User: The target is a plasmid stabilization protein from Opitutae, possibly one domain of it: MPVELRLSKRFLKSLQKLSDEEHARVEDALIRLQKIWGAPHQHTGLSIRRLHSGYFECRAGLDLRIVYRISLDGLEIVLAGNHDDVRRLLRNE
The binder is a nanobody, numbered straight along its chain, and this is the first template: QVQLQESGGGLVQAGGSLRLSCAASGSTVSSSTVTWYRQAPGKQREWVATMFKGGHAFYASSVEGRFTLSRDNAKNTVYLQMNSLKPEDTAVYYCNLIRSKKDYWGQGTQVTVSS

Here is the predicted structure of the unmutated complex.
């Protein structure tokens, strides 16, 4: 059963700051994330890191990360951005 | 100047189908991330579905398997095909387009599903 990805309003707004190339990288990373997270024993290639406050991140590019939370029903995608954007998010937690 | 026009809403019986359109001018849908939201009276705006420029679509669990995003690049239009409609799908549906560090919104189209 594929994991549900809920795209938050914050995530969708964060896309406003990204280039067209970065949008494509986010798309690819979300596809990969949905595919492997529905089968947790098959973690591959996303450079997943646990952050504090219940967040996780995966890489979508050299300086491009996707931050998400895990819930019982799936993943909430919270932000796409660089390391400063992630730091700013975490500061408010 | 980019403009978006939603259309295709209306009144339909439960179990029926509608196809919403989001027609763009001044920008191309094929190079954009396009999102549908909906808002029922007295409720917060809810994410429905998003299509990225590469053509992959993601859906809220409440609509997955029933709603399908597609696009027609020649008509510069994104469609939301809504099948097996339920009264809970009653809302104003909004189209949002993100491209080149800007976003654009349409005015919304009403969908009413009677039981």
Where does it sit on the target?

Advisor: Both the poses and the binding verdicts discussed here are computed, and no experiment stands behind them. In the model, the nanobody covers a greasy patch made by the target's strand residues L5 and L7 and helix residues F11, L12, L15, V26 and L30, with charged and polar residues such as K17, D20, E22 and E27 around it. The binder's F52, in CDR2, reaches F11, L15, V26, E27 and L30. Nearby, F58 lies against L5, L7, L30 and Q34, while G54, G55 and H56 make backbone H-bonds to E27. From CDR3, I98 touches L15, Q16 and H23, R99 forms a salt bridge with D20, and K101 rests on K17 and L18.

User: Start with F52N in CDR2, paired with S100G in CDR3. What happens?

Advisor: Predicted binding is much weaker, so the template stays as it is. The model no longer settles on a confident placement, which leaves no new contacts to read. F52 had filled the greasy patch, whereas S100 only brushed D20. Asparagine is smaller and polar, so it probably suits those hydrophobic neighbors poorly, though S100G may contribute too.

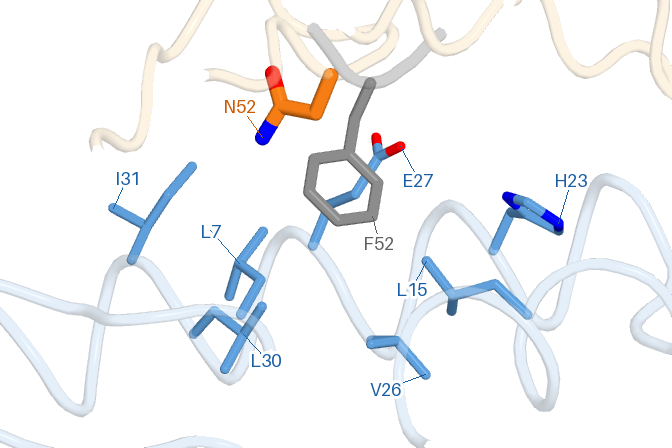
F52N beside target residues L7, L15, H23, V26, E27, L30 and I31, with the old side chain in gray, the new one in orange and the target in blue. Here and below, any dashes link polar atoms that lie close in one sampled model; the description keeps to bonds found in a majority of the models.

User: What about T50W, at the start of CDR2, with S31N in CDR1?

Advisor: This variant is also predicted to bind much more weakly, and neither change is kept. T50 rests on L7; W50 keeps that contact and adds L30. Elsewhere, however, Y37 loses L12, I98 loses L15 and K101 loses K17. A likely reading is that the bulky tryptophan gains its contact at the expense of the surrounding fit. S31 had only a marginal contact with D20, and N31 has no lasting one.

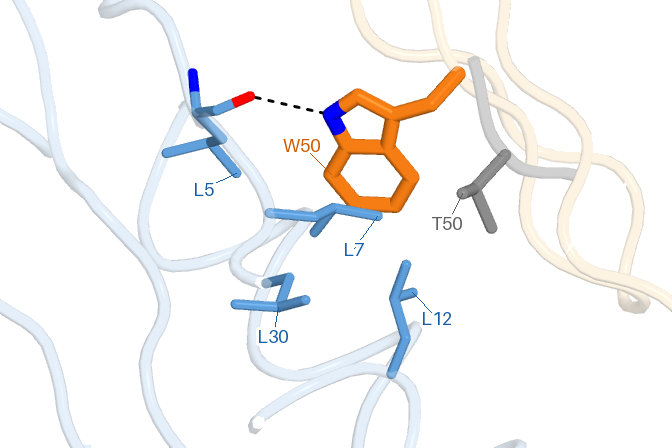
T50W beside target residues L5, L7, L12 and L30.

User: Now four changes: F52R, H56W and Y59I in CDR2, and K102L in CDR3?

Advisor: Much weaker predicted binding again, and the template is unchanged. No trustworthy pose emerges. The old F52 sat in the greasy patch, and H56 held E27 through its backbone while touching I31; Y59 and K102 made only slight contacts, with L5 and Q16. Placing arginine's charge among hydrophobic side chains is a plausible problem, but four simultaneous changes can't be separated.

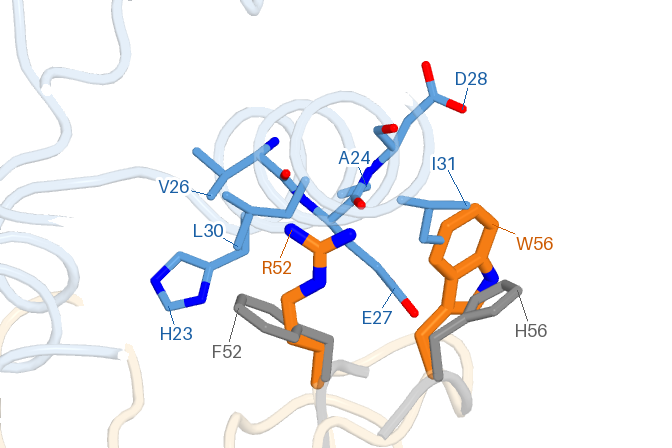
F52R and H56W, laid onto the earlier design's pose, near target residues H23, A24, V26, E27, D28, L30 and I31.

User: And F52R with H56R, plus T50D in CDR2 and T35F in CDR1?

Advisor: The model expects much weaker binding, so none of these is carried forward. Once more there is no reliable placement. T50 had rested on L7 and T35 had just reached L12, while F52 and H56 had the contacts already described. The new charges at 50 and 52 probably sit badly beside hydrophobic residues, but the blame can't be divided among the four.

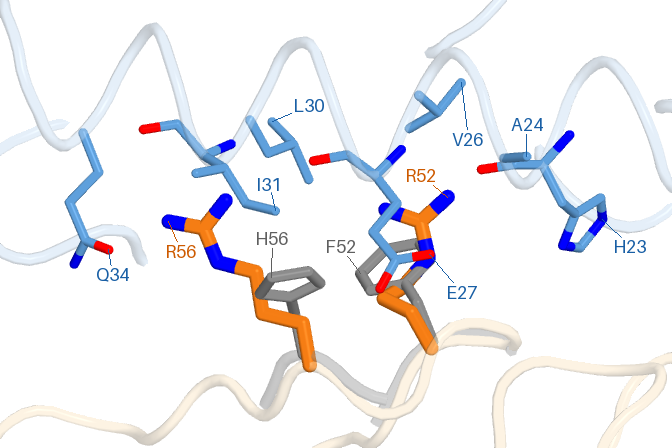
F52R and H56R, laid onto the earlier design's pose, near target residues H23, A24, V26, E27, L30, I31 and Q34.

User: Does G55S in CDR2 work alongside S31A, T35S and K102N?

Advisor: Predicted binding is much weaker, and the template remains the same. This time the contacts can be read. G55's backbone H-bond to E27 is gone, and S55 makes no lasting contact. H56 also loses its packing against E27, I98 its contact with L15, and R99 its salt bridge with D20. S35 still only grazes L12, while A31 and N102 lose the slight contacts their predecessors had. Glycine's lack of a side chain may matter at 55, but this variant doesn't isolate it.

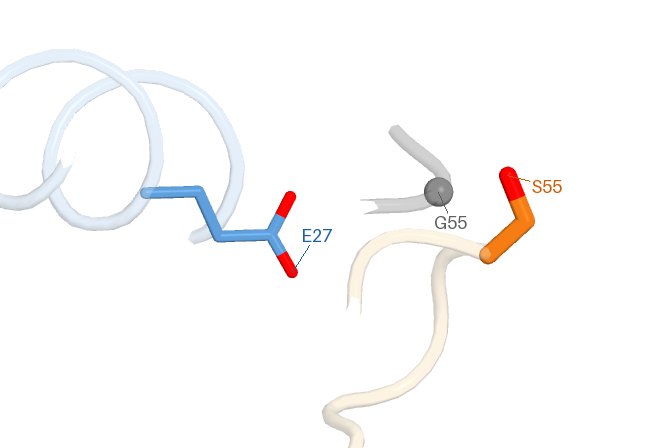
G55S beside target residue E27.

User: F52Y keeps an aromatic ring. How does it do with G54L next door?

Advisor: Predicted binding is much weaker here too, and both changes are dropped. The model finds no confident pose. Tyrosine resembles phenylalanine but carries a hydroxyl, which may be unwelcome among F11, L15, V26 and L30. G54L is an equally open suspect, since G54 had made a backbone H-bond to E27 and leucine is much larger.

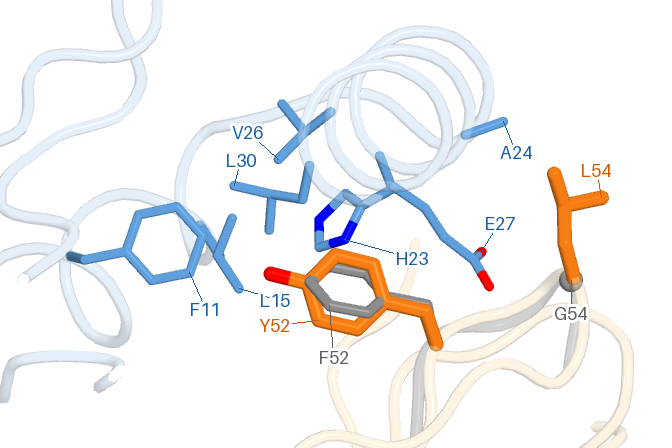
F52Y and G54L beside target residues F11, L15, H23, A24, V26, E27 and L30.

User: Suppose F52N comes with Y59K instead, both in CDR2?

Advisor: That gives much weaker predicted binding, and the template stands. The complex again lacks a dependable placement. Y59 had little to lose, only a light touch on L5, whereas F52 had broad hydrophobic contact. Swapping that for a small polar side chain is the likelier cause, but Y59K is not cleared.

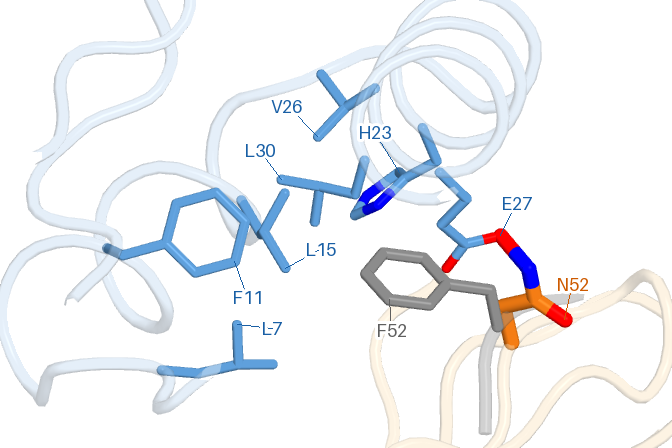
F52N beside target residues L7, F11, L15, H23, V26, E27 and L30.

User: What do F58K in CDR2, T35D in CDR1, and I98Y with S100D in CDR3 do together?

Advisor: Predicted binding is much weaker, so all four are left behind. There is no confident pose. F58 had lain against L5, L7, L30 and Q34, and I98 against L15, Q16 and H23; T35 and S100 made only marginal contacts. One plausible reason is that lysine puts a charge where F58 met leucines. D100 would also place a negative charge near the target's D20, but the effects can't be told apart.

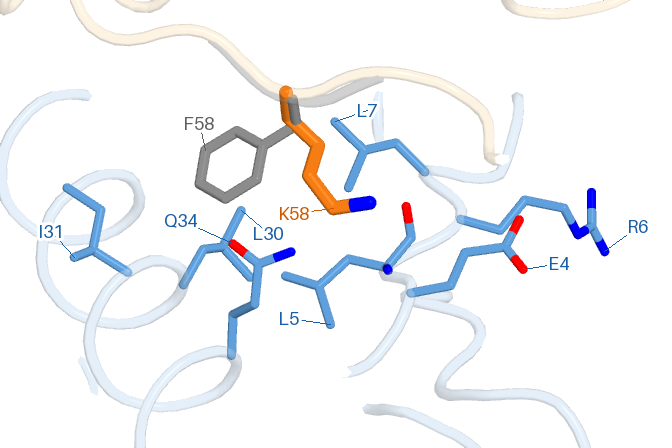
F58K, laid onto the earlier design's pose, near target residues E4, L5, R6, L7, L30, I31 and Q34.

User: Then F58Y in CDR2, with I98L, S100N and K101R in CDR3?

Advisor: Predicted binding is stronger, and all four changes enter the template. Y58 keeps L5, L7 and L30 but gives up Q34, and L98 keeps all of I98's contacts. N100 now makes a backbone H-bond to D20 and packs against it. R101 stays on K17 and L18, adds S19, H-bonds to K17's backbone and forms a salt bridge with E22. D103 loses its packing on Q16. The extra polar contacts along the CDR3 edge may explain the gain, though no single change can claim it.

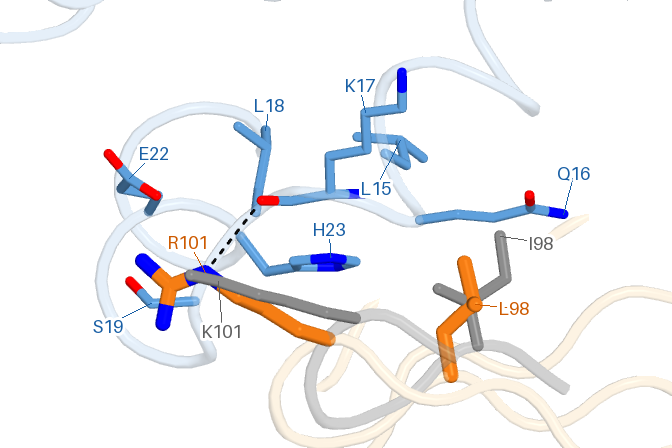
K101R and I98L beside target residues L15, Q16, K17, L18, S19, E22 and H23.

User: From this new template, what does N100S do, with Y59I?

Advisor: Predicted binding is essentially unchanged, so the template keeps N100 and Y59. S100 retains the backbone H-bond to D20 and adds one from its side chain. Meanwhile R99 loses its salt bridge with D20, and R101 its salt bridge with E22. I59 touches L5 as lightly as Y59 did. The gain and the losses may offset each other; at least, losing both salt bridges is not costly in this prediction.

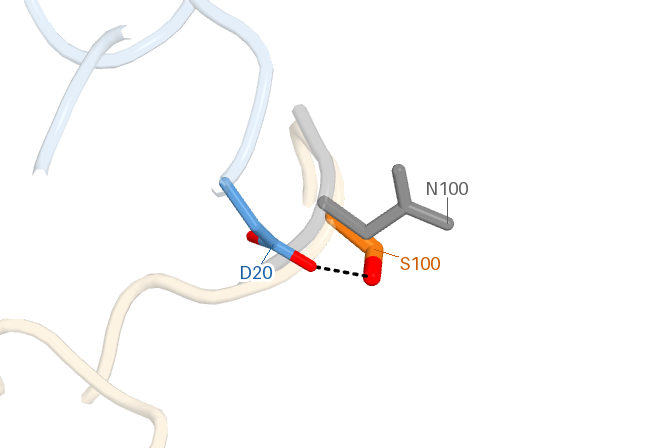
N100S beside target residue D20.

User: Is F52Y any different on this template, now with K53H beside it?

Advisor: No, predicted binding is much weaker, and neither change is kept. The pose is not confident. K53 had only light contact with D20, A24 and E27, so F52 is the larger loss on paper. The added hydroxyl could again be poorly placed in a hydrophobic patch, but K53H changes at the same time.

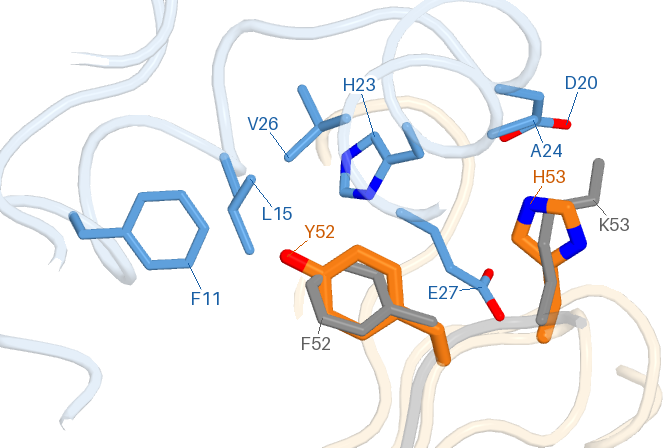
F52Y and K53H beside target residues F11, L15, D20, H23, A24, V26 and E27.

User: And F52N with T50I, S31R and K102L?

Advisor: The prediction is much weaker binding, and the template does not move. No reliable complex forms in the model. T50 had touched L7, while S31 and K102 had only faint contacts. Isoleucine is greasy enough for a spot near L7, so the loss of F52's hydrophobic bulk looks the more natural explanation, without being proven.

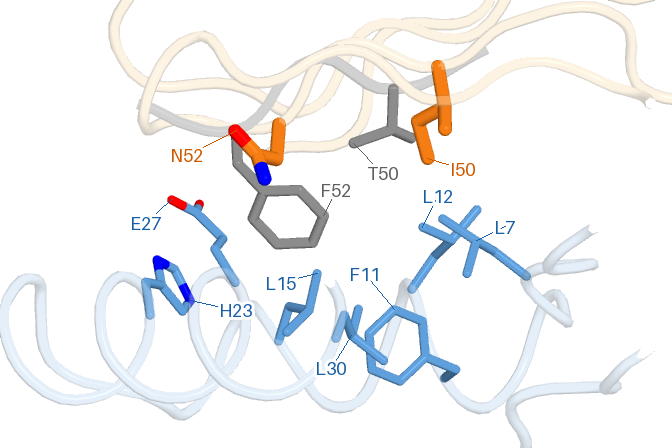
F52N and T50I beside target residues L7, F11, L12, L15, H23, E27 and L30.

User: What about T33I in CDR1 together with K53P in CDR2?

Advisor: Predicted binding is stronger, and both changes join the template. T33 had an H-bond to H23; I33 packs against H23 instead. P53 keeps only a light touch on E27, and R101 loses its salt bridge with E22. Greater hydrophobic contact from I33 may help, but the contacts don't show what P53 adds, and the two were not tested apart.

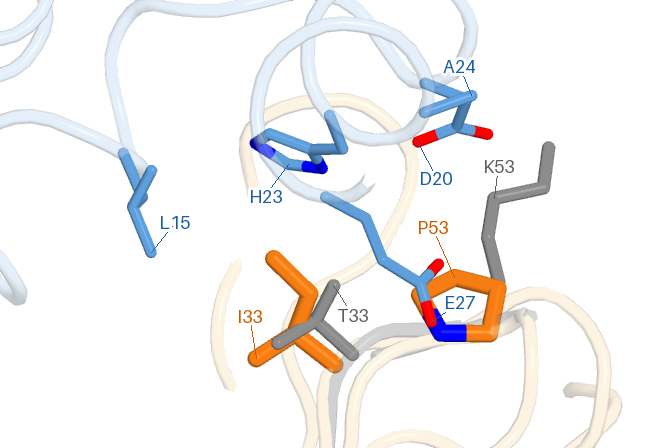
T33I and K53P beside target residues L15, D20, H23, A24 and E27.

User: Now R101K and N100S in CDR3, H56S in CDR2 and S32A in CDR1?

Advisor: This variant leaves predicted binding about level, so the template is retained. K101 still packs on K17, L18 and S19 but loses the H-bond to K17's backbone. S100 adds a side-chain H-bond to D20, while R99 loses its salt bridge there. S56 keeps its H-bonds to E27 and gives up I31. Position 32 has no lasting contact either way. Small gains and losses probably balance.

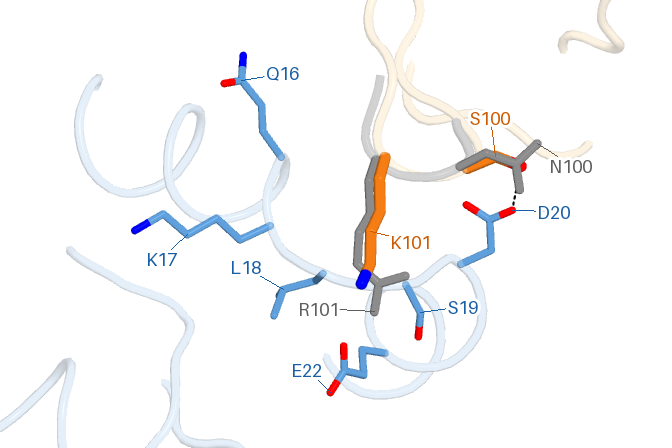
R101K and N100S beside target residues Q16, K17, L18, S19, D20 and E22.

User: How do L98Y and N100H, both in CDR3, fare?

Advisor: Predicted binding is weaker, though the drop is not among the largest, and the template stays. Y98 keeps L15 and Q16 and gains an H-bond to Q16, but loses H23. H100 keeps its backbone H-bond to D20 and adds a side-chain H-bond and packing there. R101 loses K17 packing. Perhaps tyrosine's larger ring fits less well than leucine, and the new polar contacts don't make up for it.

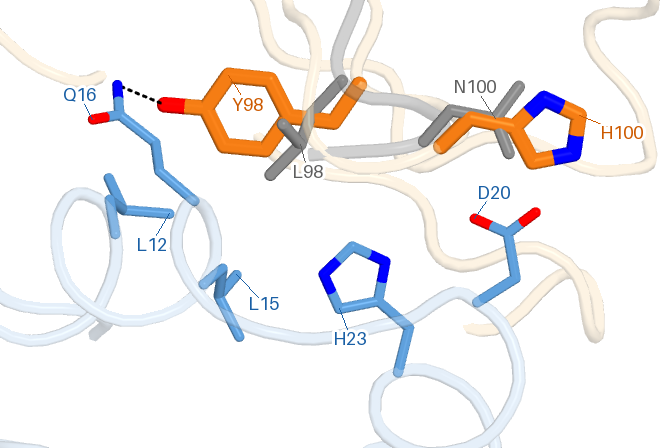
L98Y and N100H beside target residues L12, L15, Q16, D20 and H23.

User: Last in this set, L98P, with S31I, P53R and Y59R?

Advisor: Predicted binding is weaker, and none of the four is adopted. R53 gains a salt bridge with D20, and R101 a backbone H-bond with Q16. Against that, P98 loses H23, position 59 loses its backbone H-bond to R6, F52 loses L15, E64 loses E4, and N100 loses its backbone H-bond to D20. I31 makes no lasting contact. Rigid proline may disturb the loop, but the changes can't be separated.

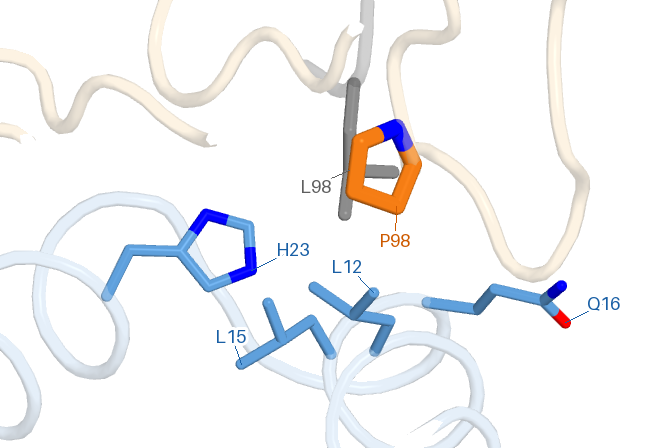
L98P beside target residues L12, L15, Q16 and H23.

User: Which design ends up best?

Advisor: The one carrying T33I, K53P, F58Y, I98L, S100N and K101R, with predicted binding much stronger than the start: QVQLQESGGGLVQAGGSLRLSCAASGSTVSSSIVTWYRQAPGKQREWVATMFPGGHAYYASSVEGRFTLSRDNAKNTVYLQMNSLKPEDTAVYYCNLLRNRKDYWGQGTQVTVSS

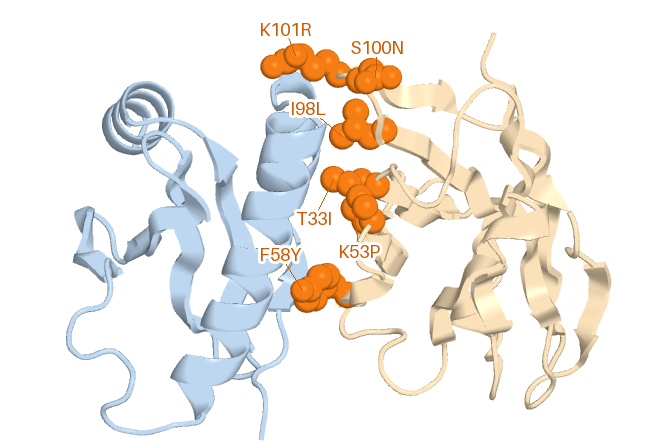
The whole complex, with the target in pale blue, the binder in pale orange and the side chains that differ from the start as orange spheres.

User: So what does this target want from a binder?

Advisor: The predictions favor a hydrophobic CDR2 centered on F52, set among F11, L15, V26 and L30. Asparagine, arginine and tyrosine there all accompany much weaker predictions, always with other changes present. Position 58 favors an aromatic residue against L5, L7 and L30; lysine appears only in a failing combination. T50 is best left alone, since W, D and I all come with large losses, again never tested singly. Keeping G54 and G55 is prudent, as both make backbone H-bonds to E27, while H56 can become serine without a clear predicted cost.

In CDR3, position 98 favors leucine against L15, Q16 and H23, with tyrosine and proline best avoided. Asparagine or serine suits position 100 near D20, and arginine or lysine suits 101 beside K17 and L18. Isoleucine at 33, against H23, is favored together with P53, their separate shares unknown. Finally, an added polar contact is no guarantee: R53's salt bridge and Y98's H-bond both appear in variants with weaker predicted binding. The safer course is to protect the hydrophobic core first and then adjust the charged edge.